Student: How does a helical minibinder grip a greasy patch bordered by charged side chains? The target is a DUF4442 domain-containing protein from Myxococcota.

Target: MRLSQALPNWIPLKLDLSRFGESNPIREVWDRLSGLPGGTIIFSRFLGMLAPYSGTIKAHVVELRHGYARVLMEDRRAVRNHLDSVHAIALINLAEITTGVAMMYGIPDDARGILRGLSIEYLKKARGTIQGECHVDPPDSNEKRAYTVEAVLTDTNGELVARAKADWLIGPKR

Starting binder: MSEDERRLRTLEQLLEILISMYRLAAYAQEHDGGVDPAILEDLERMIEAVQEEIAEVRRRMAQ

Predicted structure:
């Protein structure tokens, strides 16, 4: 794959996107990338570029399918608090990403989502790589409605370190 | 399969990936208060470059 070699800076664009319809863009990018070597890393880095604040935790979406996401966050110095544990804000950001990709992957092509609320319960000091996991039953219509989506955060021993709830408002694309 | 046929297949797969990434960036622009416009501009340039290479390979194959 020669993705890194196609970078001329000044070619005029003639892209017509009308042919591509109202498809679910996060599902399209994931489905095209995830089967390639390094594709989950490329996907995860691209999401971090689009949302730079969330990109600071360098989350790695390792599994994403209808109704499910699994995301890893490494215990880097940049995500630690002053007590040498993973920062509480990094943990809730991991939960936001995990619930967000799980829901957005699964919603219909004519739907969109907006995060309206986010809460987390911290149960144990977090150290080492943290896994975010989300099981969700995405809606099959674009009817405007709010959904509470849960993420569980576990350490490398499989022990629960936090539990989060995200309130996603799903409705029609404009 | 010829080298041109192999290259064309690779370029077409790359084009599909780049278009999907552009659509995701455009979606994020609408929903997250905007993304860095340089991201969209860079994706547009890459898409055009790949489309031009596809056209060149197709011209070679038609000779």
């Amino acid at each position: 794959m020669r993705l890194s070699q196609a970078l001329p800076n000044w070619i005029p664009l003639k892209l017509d996107l009308s042919r591509f319809g109202e498809s679910n863009p996060i599902r399209e990018v994931w489905d095209r990338l995830s089967g390639l070597p390094g594709g989950t890393i490329i996907f995860s880095r691209f999401l971090g570029m689009l949302a730079p604040y969330s990109g600071t935790i360098k989350a790695h979406v390792v599994e994403l399918r209808h109704g499910y996401a699994r995301v890893l966050m490494e215990d880097r110095r940049a995500v630690r608090n002053h007590l040498d544990s993973v920062h509480a804000i990094a943990l809730i950001n991991l939960a936001e990403i995990t619930t967000g990709v799980a829901m957005m992957y699964g919603i219909p092509d004519d739907a969109r989502g907006i995060l309206r609320g986010l809460s987390i319960e911290y149960l144990k000091k977090a150290r080492g790589t943290i896994q975010g996991e989300c099981h969700v039953d995405p809606p099959d219509s674009n009817e405007k409605r709010a959904y509470t989506v849960e993420a569980v955060l576990t350490d490398t021993n499989g022990e629960l370190v936090a539990r989060a709830k995200a309130d996603w408002l799903i409705g029609p694309k404009r | 399969m010829s080298e041109d046929e192999r290259r064309l297949r690779t370029l077409e797969q790359l084009l599909e990936i780049l278009i999907s990434m552009y659509r995701l960036a455009a979606y994020a622009q609408e929903h997250d208060g905007g993304v860095d416009p340089a991201i969209l501009e860079d994706l547009e340039r890459m898409i055009e470059a790949v489309q031009e290479e596809i056209a060149e390979v197709r011209r070679r194959m038609a000779q």

Tutor: It has to cover the hydrocarbon while leaving the charges water or a partner. Initially, the binder's Met21 and Leu24 lie against the target's Val29 and Phe46, with salt bridges to the target's Glu28 and Arg32 nearby. All structures and effects here are computed, not measured.

Student: Mutations are always in the binder, and contact partners in the target. Take arginine 23 to asparagine with tyrosine 27 to phenylalanine. Arg23 touches Phe20 and pairs with Glu28; Tyr27 rests on Pro25.

Tutor: This mutant is predicted to boost binding and becomes the parent sequence. The pose shifts: Asn23 only grazes Leu17 and Phe20, while Phe27 meets Phe20, Pro25 and Lys173. Broader ring packing may outweigh the lost salt bridge.

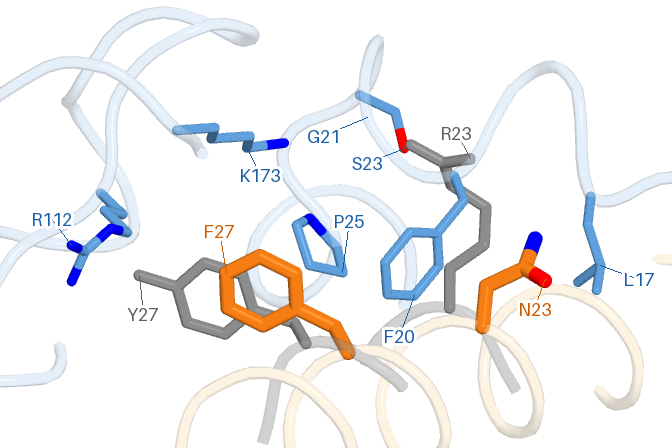
Arginine 23 to asparagine and tyrosine 27 to phenylalanine near target Phe20, Pro25 and Lys173, with old side chains gray, new ones orange and target residues blue. Each close-up shows one of several predicted models, with close polar atoms joined by dashes; the text follows the consensus of the predictions, so the two can differ.

Student: What about glutamine 13 to alanine, phenylalanine 27 to tryptophan, leucine 43 to aspartate and arginine 58 to lysine? Besides Phe27's contacts, Leu43 meets Phe46, Arg58 brushes Trp10 and Gln13 has no regular partner.

Tutor: They are predicted to diminish binding sharply, leaving no reliable pose, so the parent sequence stays. Burying aspartate against Phe46 could be costly, as could the larger ring.

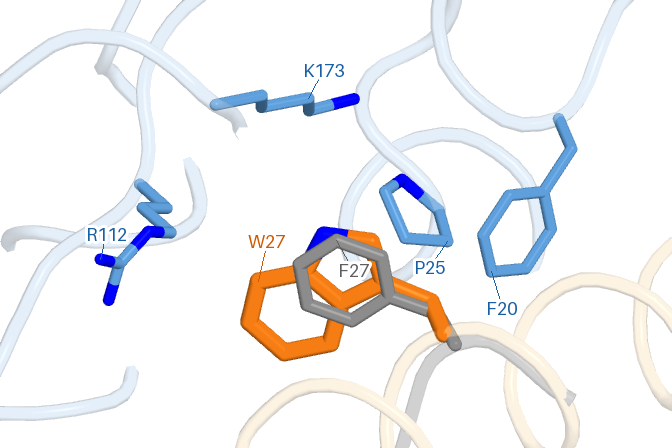
Phenylalanine 27 to tryptophan, overlaid on the parent pose near target Phe20, Pro25 and Lys173.

Student: And leucine 24 to phenylalanine, phenylalanine 27 to glutamate and isoleucine 47 to asparagine? Leu24 nestles among Pro25, Ile26, Val29, Phe46 and Leu50, Phe27 is as before, and Ile47 lacks a lasting contact.

Tutor: We discard these, as they are predicted to diminish binding greatly. The model cannot place the binder with confidence. Crowding at 24 or charge replacing the ring at 27 might be responsible.

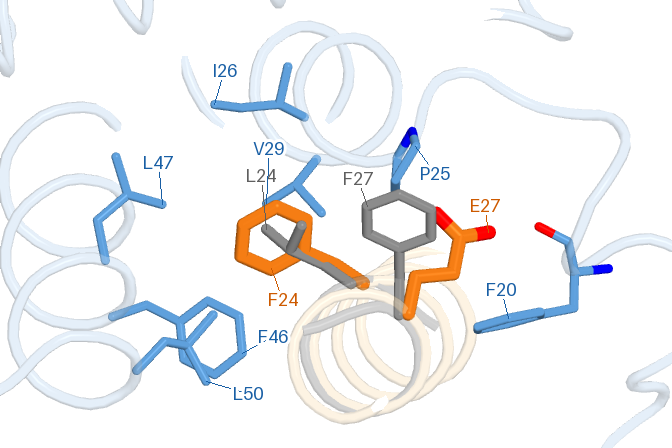
Leucine 24 to phenylalanine and phenylalanine 27 to glutamate, overlaid on the parent pose near target Pro25, Val29 and Phe46.

Student: Serine 20 to threonine? The serine sits against Val29.

Tutor: One added methyl group is predicted to diminish binding severely, and no dependable pose emerges. The helices probably approach too closely here for a branched side chain. Serine stays.

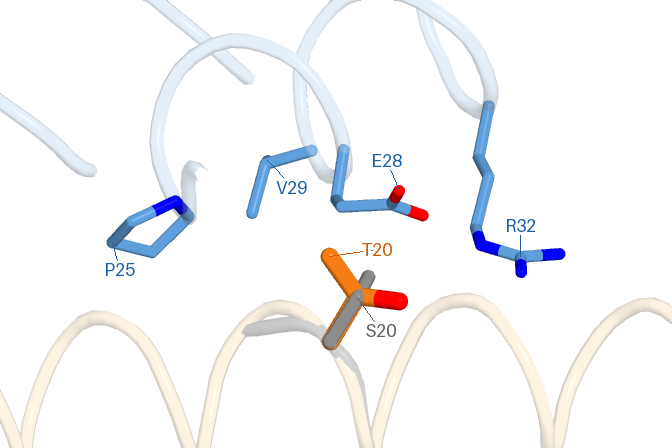
Serine 20 to threonine, overlaid on the parent pose near target Glu28, Val29 and Arg32.

Student: Glutamate 52 to valine, where the glutamate has no steady partner?

Tutor: Predicted binding is essentially unchanged, and the parent sequence stands. The pose shifts and the binder's Glu16 settles against Arg32, but valine finds no partner either, so its hydrocarbon presumably goes unused.

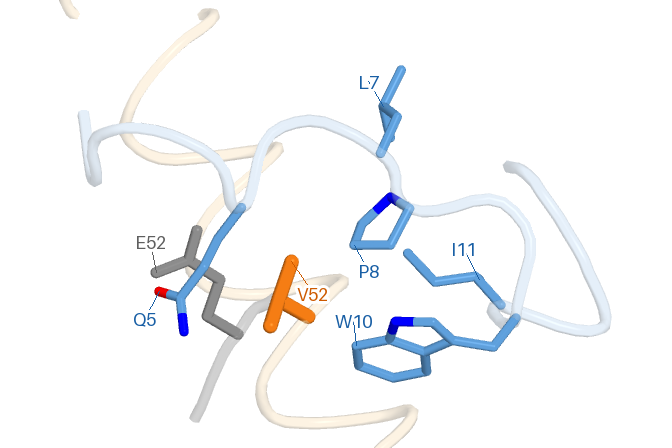
Glutamate 52 to valine near target Leu7, Trp10 and Ile11.

Student: Consider isoleucine 19 to methionine, alanine 26 to arginine and aspartate 32 to tyrosine. Of these, only Ala26 has a steady contact, with Phe20.

Tutor: Together they are predicted to boost binding greatly, giving a new parent sequence. Met19 reaches Leu15, Arg26 stays on Phe20 and Tyr32 hydrogen-bonds to the backbone of Gly113, though the binder's Val35 leaves Leu50. The added reach may explain it, but the credit cannot be divided.

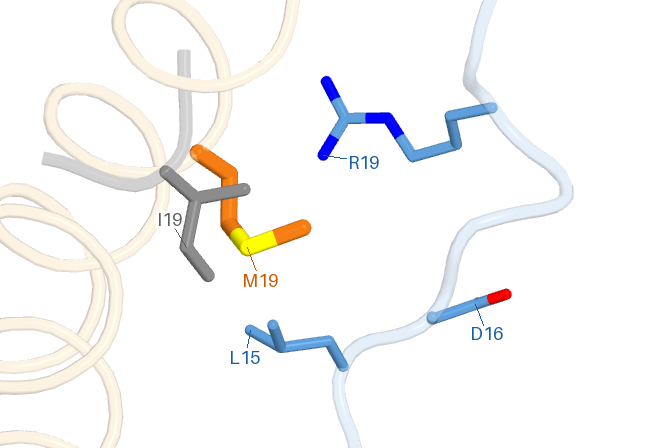
Isoleucine 19 to methionine near target Leu15, Asp16 and Arg19.

Student: Histidine 31 to glutamate? The histidine leans on Arg112.

Tutor: That is predicted to boost binding, and we keep it. Glu31 forms a salt bridge with Arg112 and hydrogen bonds with Arg174, involving the backbone of both partners. A carboxylate likely suits this positive edge better than a mostly neutral histidine.

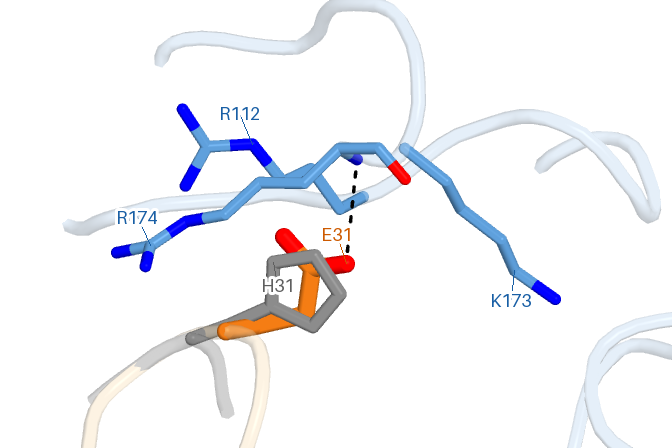
Histidine 31 to glutamate near target Arg112, Lys173 and Arg174.

Student: Glutamate 16 to serine? At this stage Glu16 just skims Arg32.

Tutor: The prediction hardly moves, so glutamate remains. Ser16 hydrogen-bonds to Arg32, which the binder's Ser20 now touches too. Perhaps one exposed polar interaction simply replaces another.

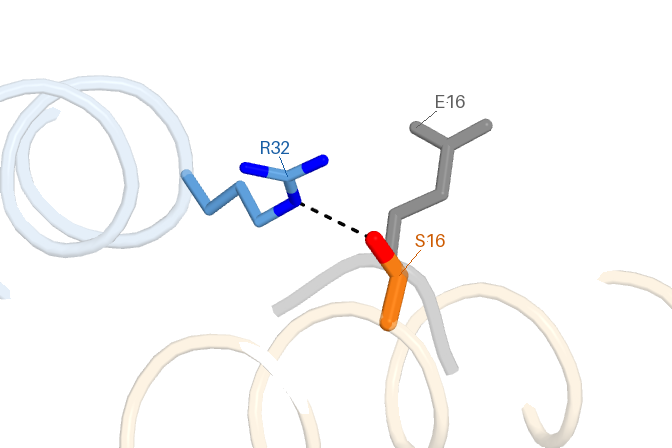
Glutamate 16 to serine beside target Arg32.

Student: Methionine 21 to tyrosine with arginine 26 to tryptophan? Met21 lies on Val29 and Phe46, and Arg26 on Phe20.

Tutor: The pair is predicted to diminish binding drastically and is dropped. With no trustworthy pose, I can only suspect that rigid rings fit poorly where flexible chains lay.

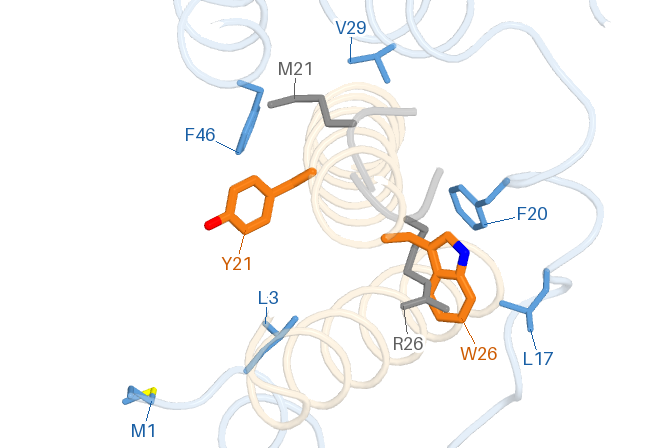
Methionine 21 to tyrosine and arginine 26 to tryptophan, overlaid on the parent pose near target Phe20, Val29 and Phe46.

Student: How about glutamate 16 to glutamine and leucine 43 to isoleucine? Their partners are Arg32, faintly, and Phe46, respectively.

Tutor: This mutant is predicted to diminish binding, so it is set aside. Gln16 lies against Arg32, Ile43 still meets Phe46, and the binder's Ser20 gains a hydrogen bond to Arg32. These contacts don't explain the decline.

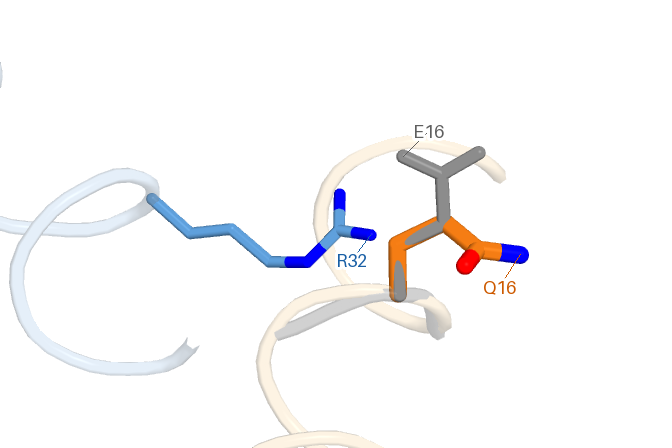
Glutamate 16 to glutamine beside target Arg32.

Student: Now glutamate 16 to serine, methionine 19 to valine, serine 20 to alanine and glutamate 30 to histidine. Glu16 skims Arg32, Met19 now just brushes Leu15 and Asp16, Ser20 meets Glu28 and Val29, and Glu30 touches Phe20.

Tutor: The combination is predicted to boost binding and becomes the parent sequence. Ser16 hydrogen-bonds to Arg32, Val19 rests on Asp16, Ala20 keeps serine's partners, and His30 hydrogen-bonds to the backbone of Arg174. Ser16 alone makes little difference, so the gain probably involves the others.

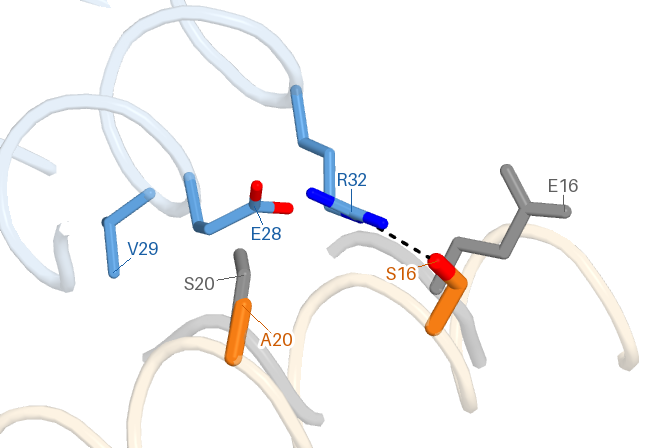
Serine 20 to alanine and glutamate 16 to serine near target Glu28, Val29 and Arg32.

Student: Tyrosine 22 to phenylalanine, phenylalanine 27 to leucine and glutamate 56 to histidine? Tyr22 grazes Leu17, Phe27 now lies against Pro25, Arg112 and Lys173, and Glu56 has no stable contact.

Tutor: These are predicted to diminish binding substantially and are not kept. In a shifted pose, Phe22 meets Leu15, His56 stays free, and Leu27 touches Phe20, Pro25 and Lys173 but misses Arg112. The binder's His30 also loses its hydrogen bond. Phe27's ring may help hold this end in place.

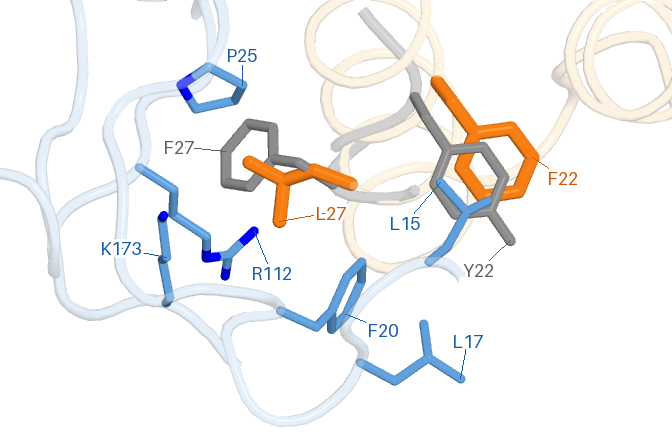
Phenylalanine 27 to leucine and tyrosine 22 to phenylalanine near target Leu15, Pro25, Arg112 and Lys173.

Student: Asparagine 23 to leucine? Asn23 makes only glancing contact with Phe20 and Pro25.

Tutor: It is predicted to diminish binding heavily, with no credible pose, so asparagine stays. Such light contacts offer little explanation. Both arginine and asparagine allow a pose, so polarity may matter more than size.

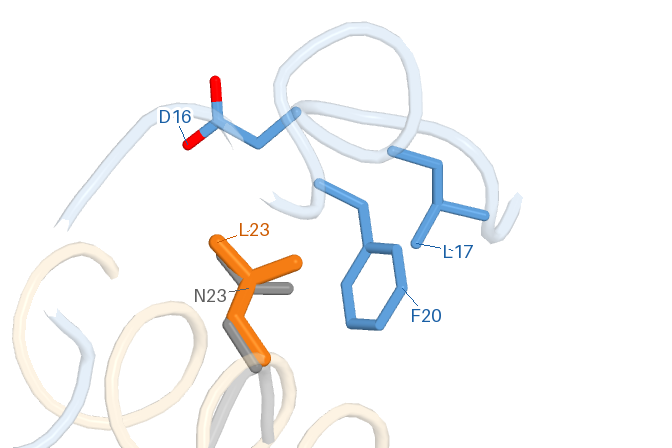
Asparagine 23 to leucine, overlaid on the parent pose near target Asp16, Leu17 and Phe20.

Student: Methionine 21 to phenylalanine, arginine 26 to methionine and glutamate 52 to arginine? Met21 still covers Val29 and Phe46, Arg26 meets Phe20, and Glu52 now brushes Leu7 and Ile11.

Tutor: The parent sequence stays, since this mutant is predicted to diminish binding markedly. Phe21 adds Leu33 and Ile42, Met26 keeps Phe20, and Arg52 has no steady partner. The binder's Val35 and Ile39 gain contacts with Leu50 and Phe46, respectively, but its Ala20 loses Glu28. The ring may wedge the helices apart, though losing Arg26 could also matter.

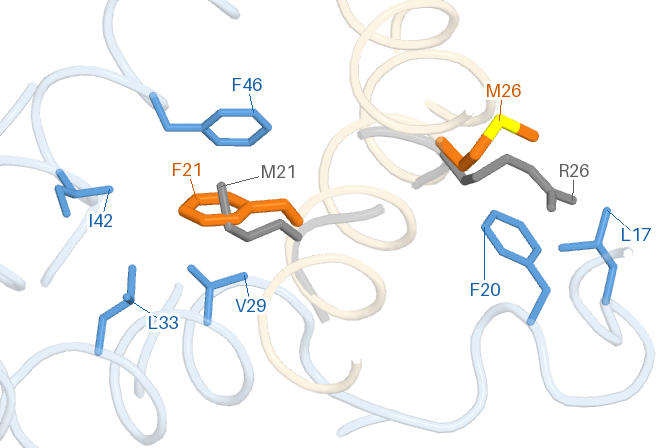
Methionine 21 to phenylalanine and arginine 26 to methionine near target Phe20, Val29, Leu33 and Phe46.

Student: Leucine 15 to aspartate, alanine 20 to asparagine and alanine 55 to leucine? The leucine has no regular partner, Ala20 sits against Glu28 and Val29, and Ala55 skims Leu7.

Tutor: This set is predicted to diminish binding steeply and is dropped. Asp15 stays free, Leu55 grazes Trp10, and Asn20 meets Arg32 instead. The binder's Phe27 loses Arg112, and its His30 loses the bond to Arg174. As with threonine, position 20 may be overfilled.

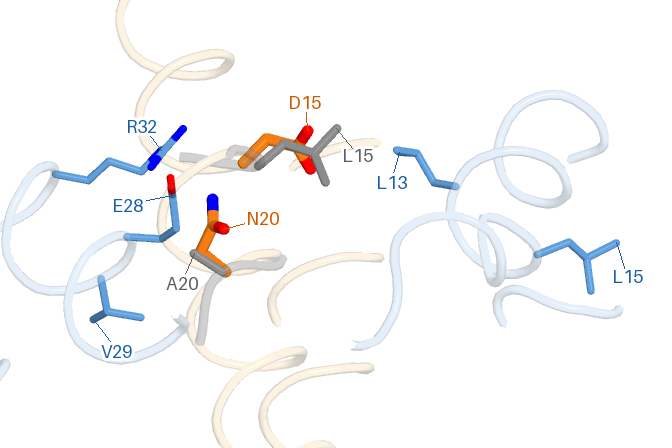
Alanine 20 to asparagine and leucine 15 to aspartate near target Glu28, Val29 and Arg32.

Student: Leucine 24 to phenylalanine with arginine 59 to glutamine? Leu24 occupies the same hydrophobic patch as before, and Arg59 lightly touches Leu7.

Tutor: They are predicted to diminish binding, and neither is retained. Phe24 keeps leucine's partners and adds Leu47, while Gln59 has no lasting contact. Leucine's shape may simply fit better, although the mutations are not separated.

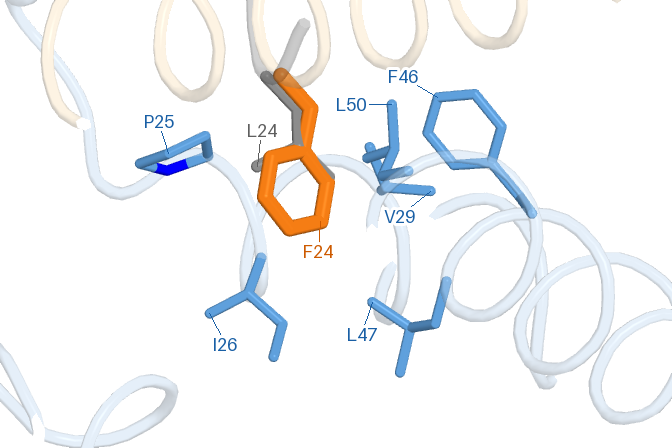
Leucine 24 to phenylalanine among target Pro25, Ile26, Val29, Phe46, Leu47 and Leu50.

Student: Which design comes out best?

Tutor: The parent sequence that gained Ser16, Val19, Ala20 and His30. It also carries Asn23, Arg26, Phe27, Glu31 and Tyr32, has a confidently modelled interface, and is predicted to bind far better than the start.

Final binder: MSEDERRLRTLEQLLSILVAMYNLARFAQHEYGGVDPAILEDLERMIEAVQEEIAEVRRRMAQ

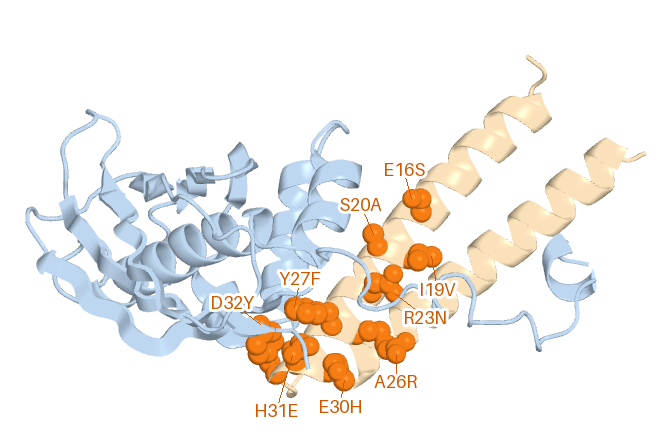
The final complex, with the target pale blue, the binder pale orange and side chains that differ from the start as orange spheres.

Student: So what does this target want?

Tutor: The predictions favor nonaromatic hydrophobic side chains in the centre: binder Met21, Leu24 and Leu43 around the target's Phe46, flanked by binder Ile17 on Leu33 and Ile39 on Met49 and Leu50. They favor a tiny residue at 20 facing Val29, a polar one at 23, and phenylalanine at 27 over Pro25. At the positive edge, they favor binder Glu31 pairing with Arg112 and Arg174, while His30 and Tyr32 hydrogen-bond to the target's backbone.

They argue most directly against threonine at 20 and leucine at 23. Rings at 21 or 24, aspartate at 43 and replacements for Phe27 also look unfavorable, though that evidence comes only from combined mutations.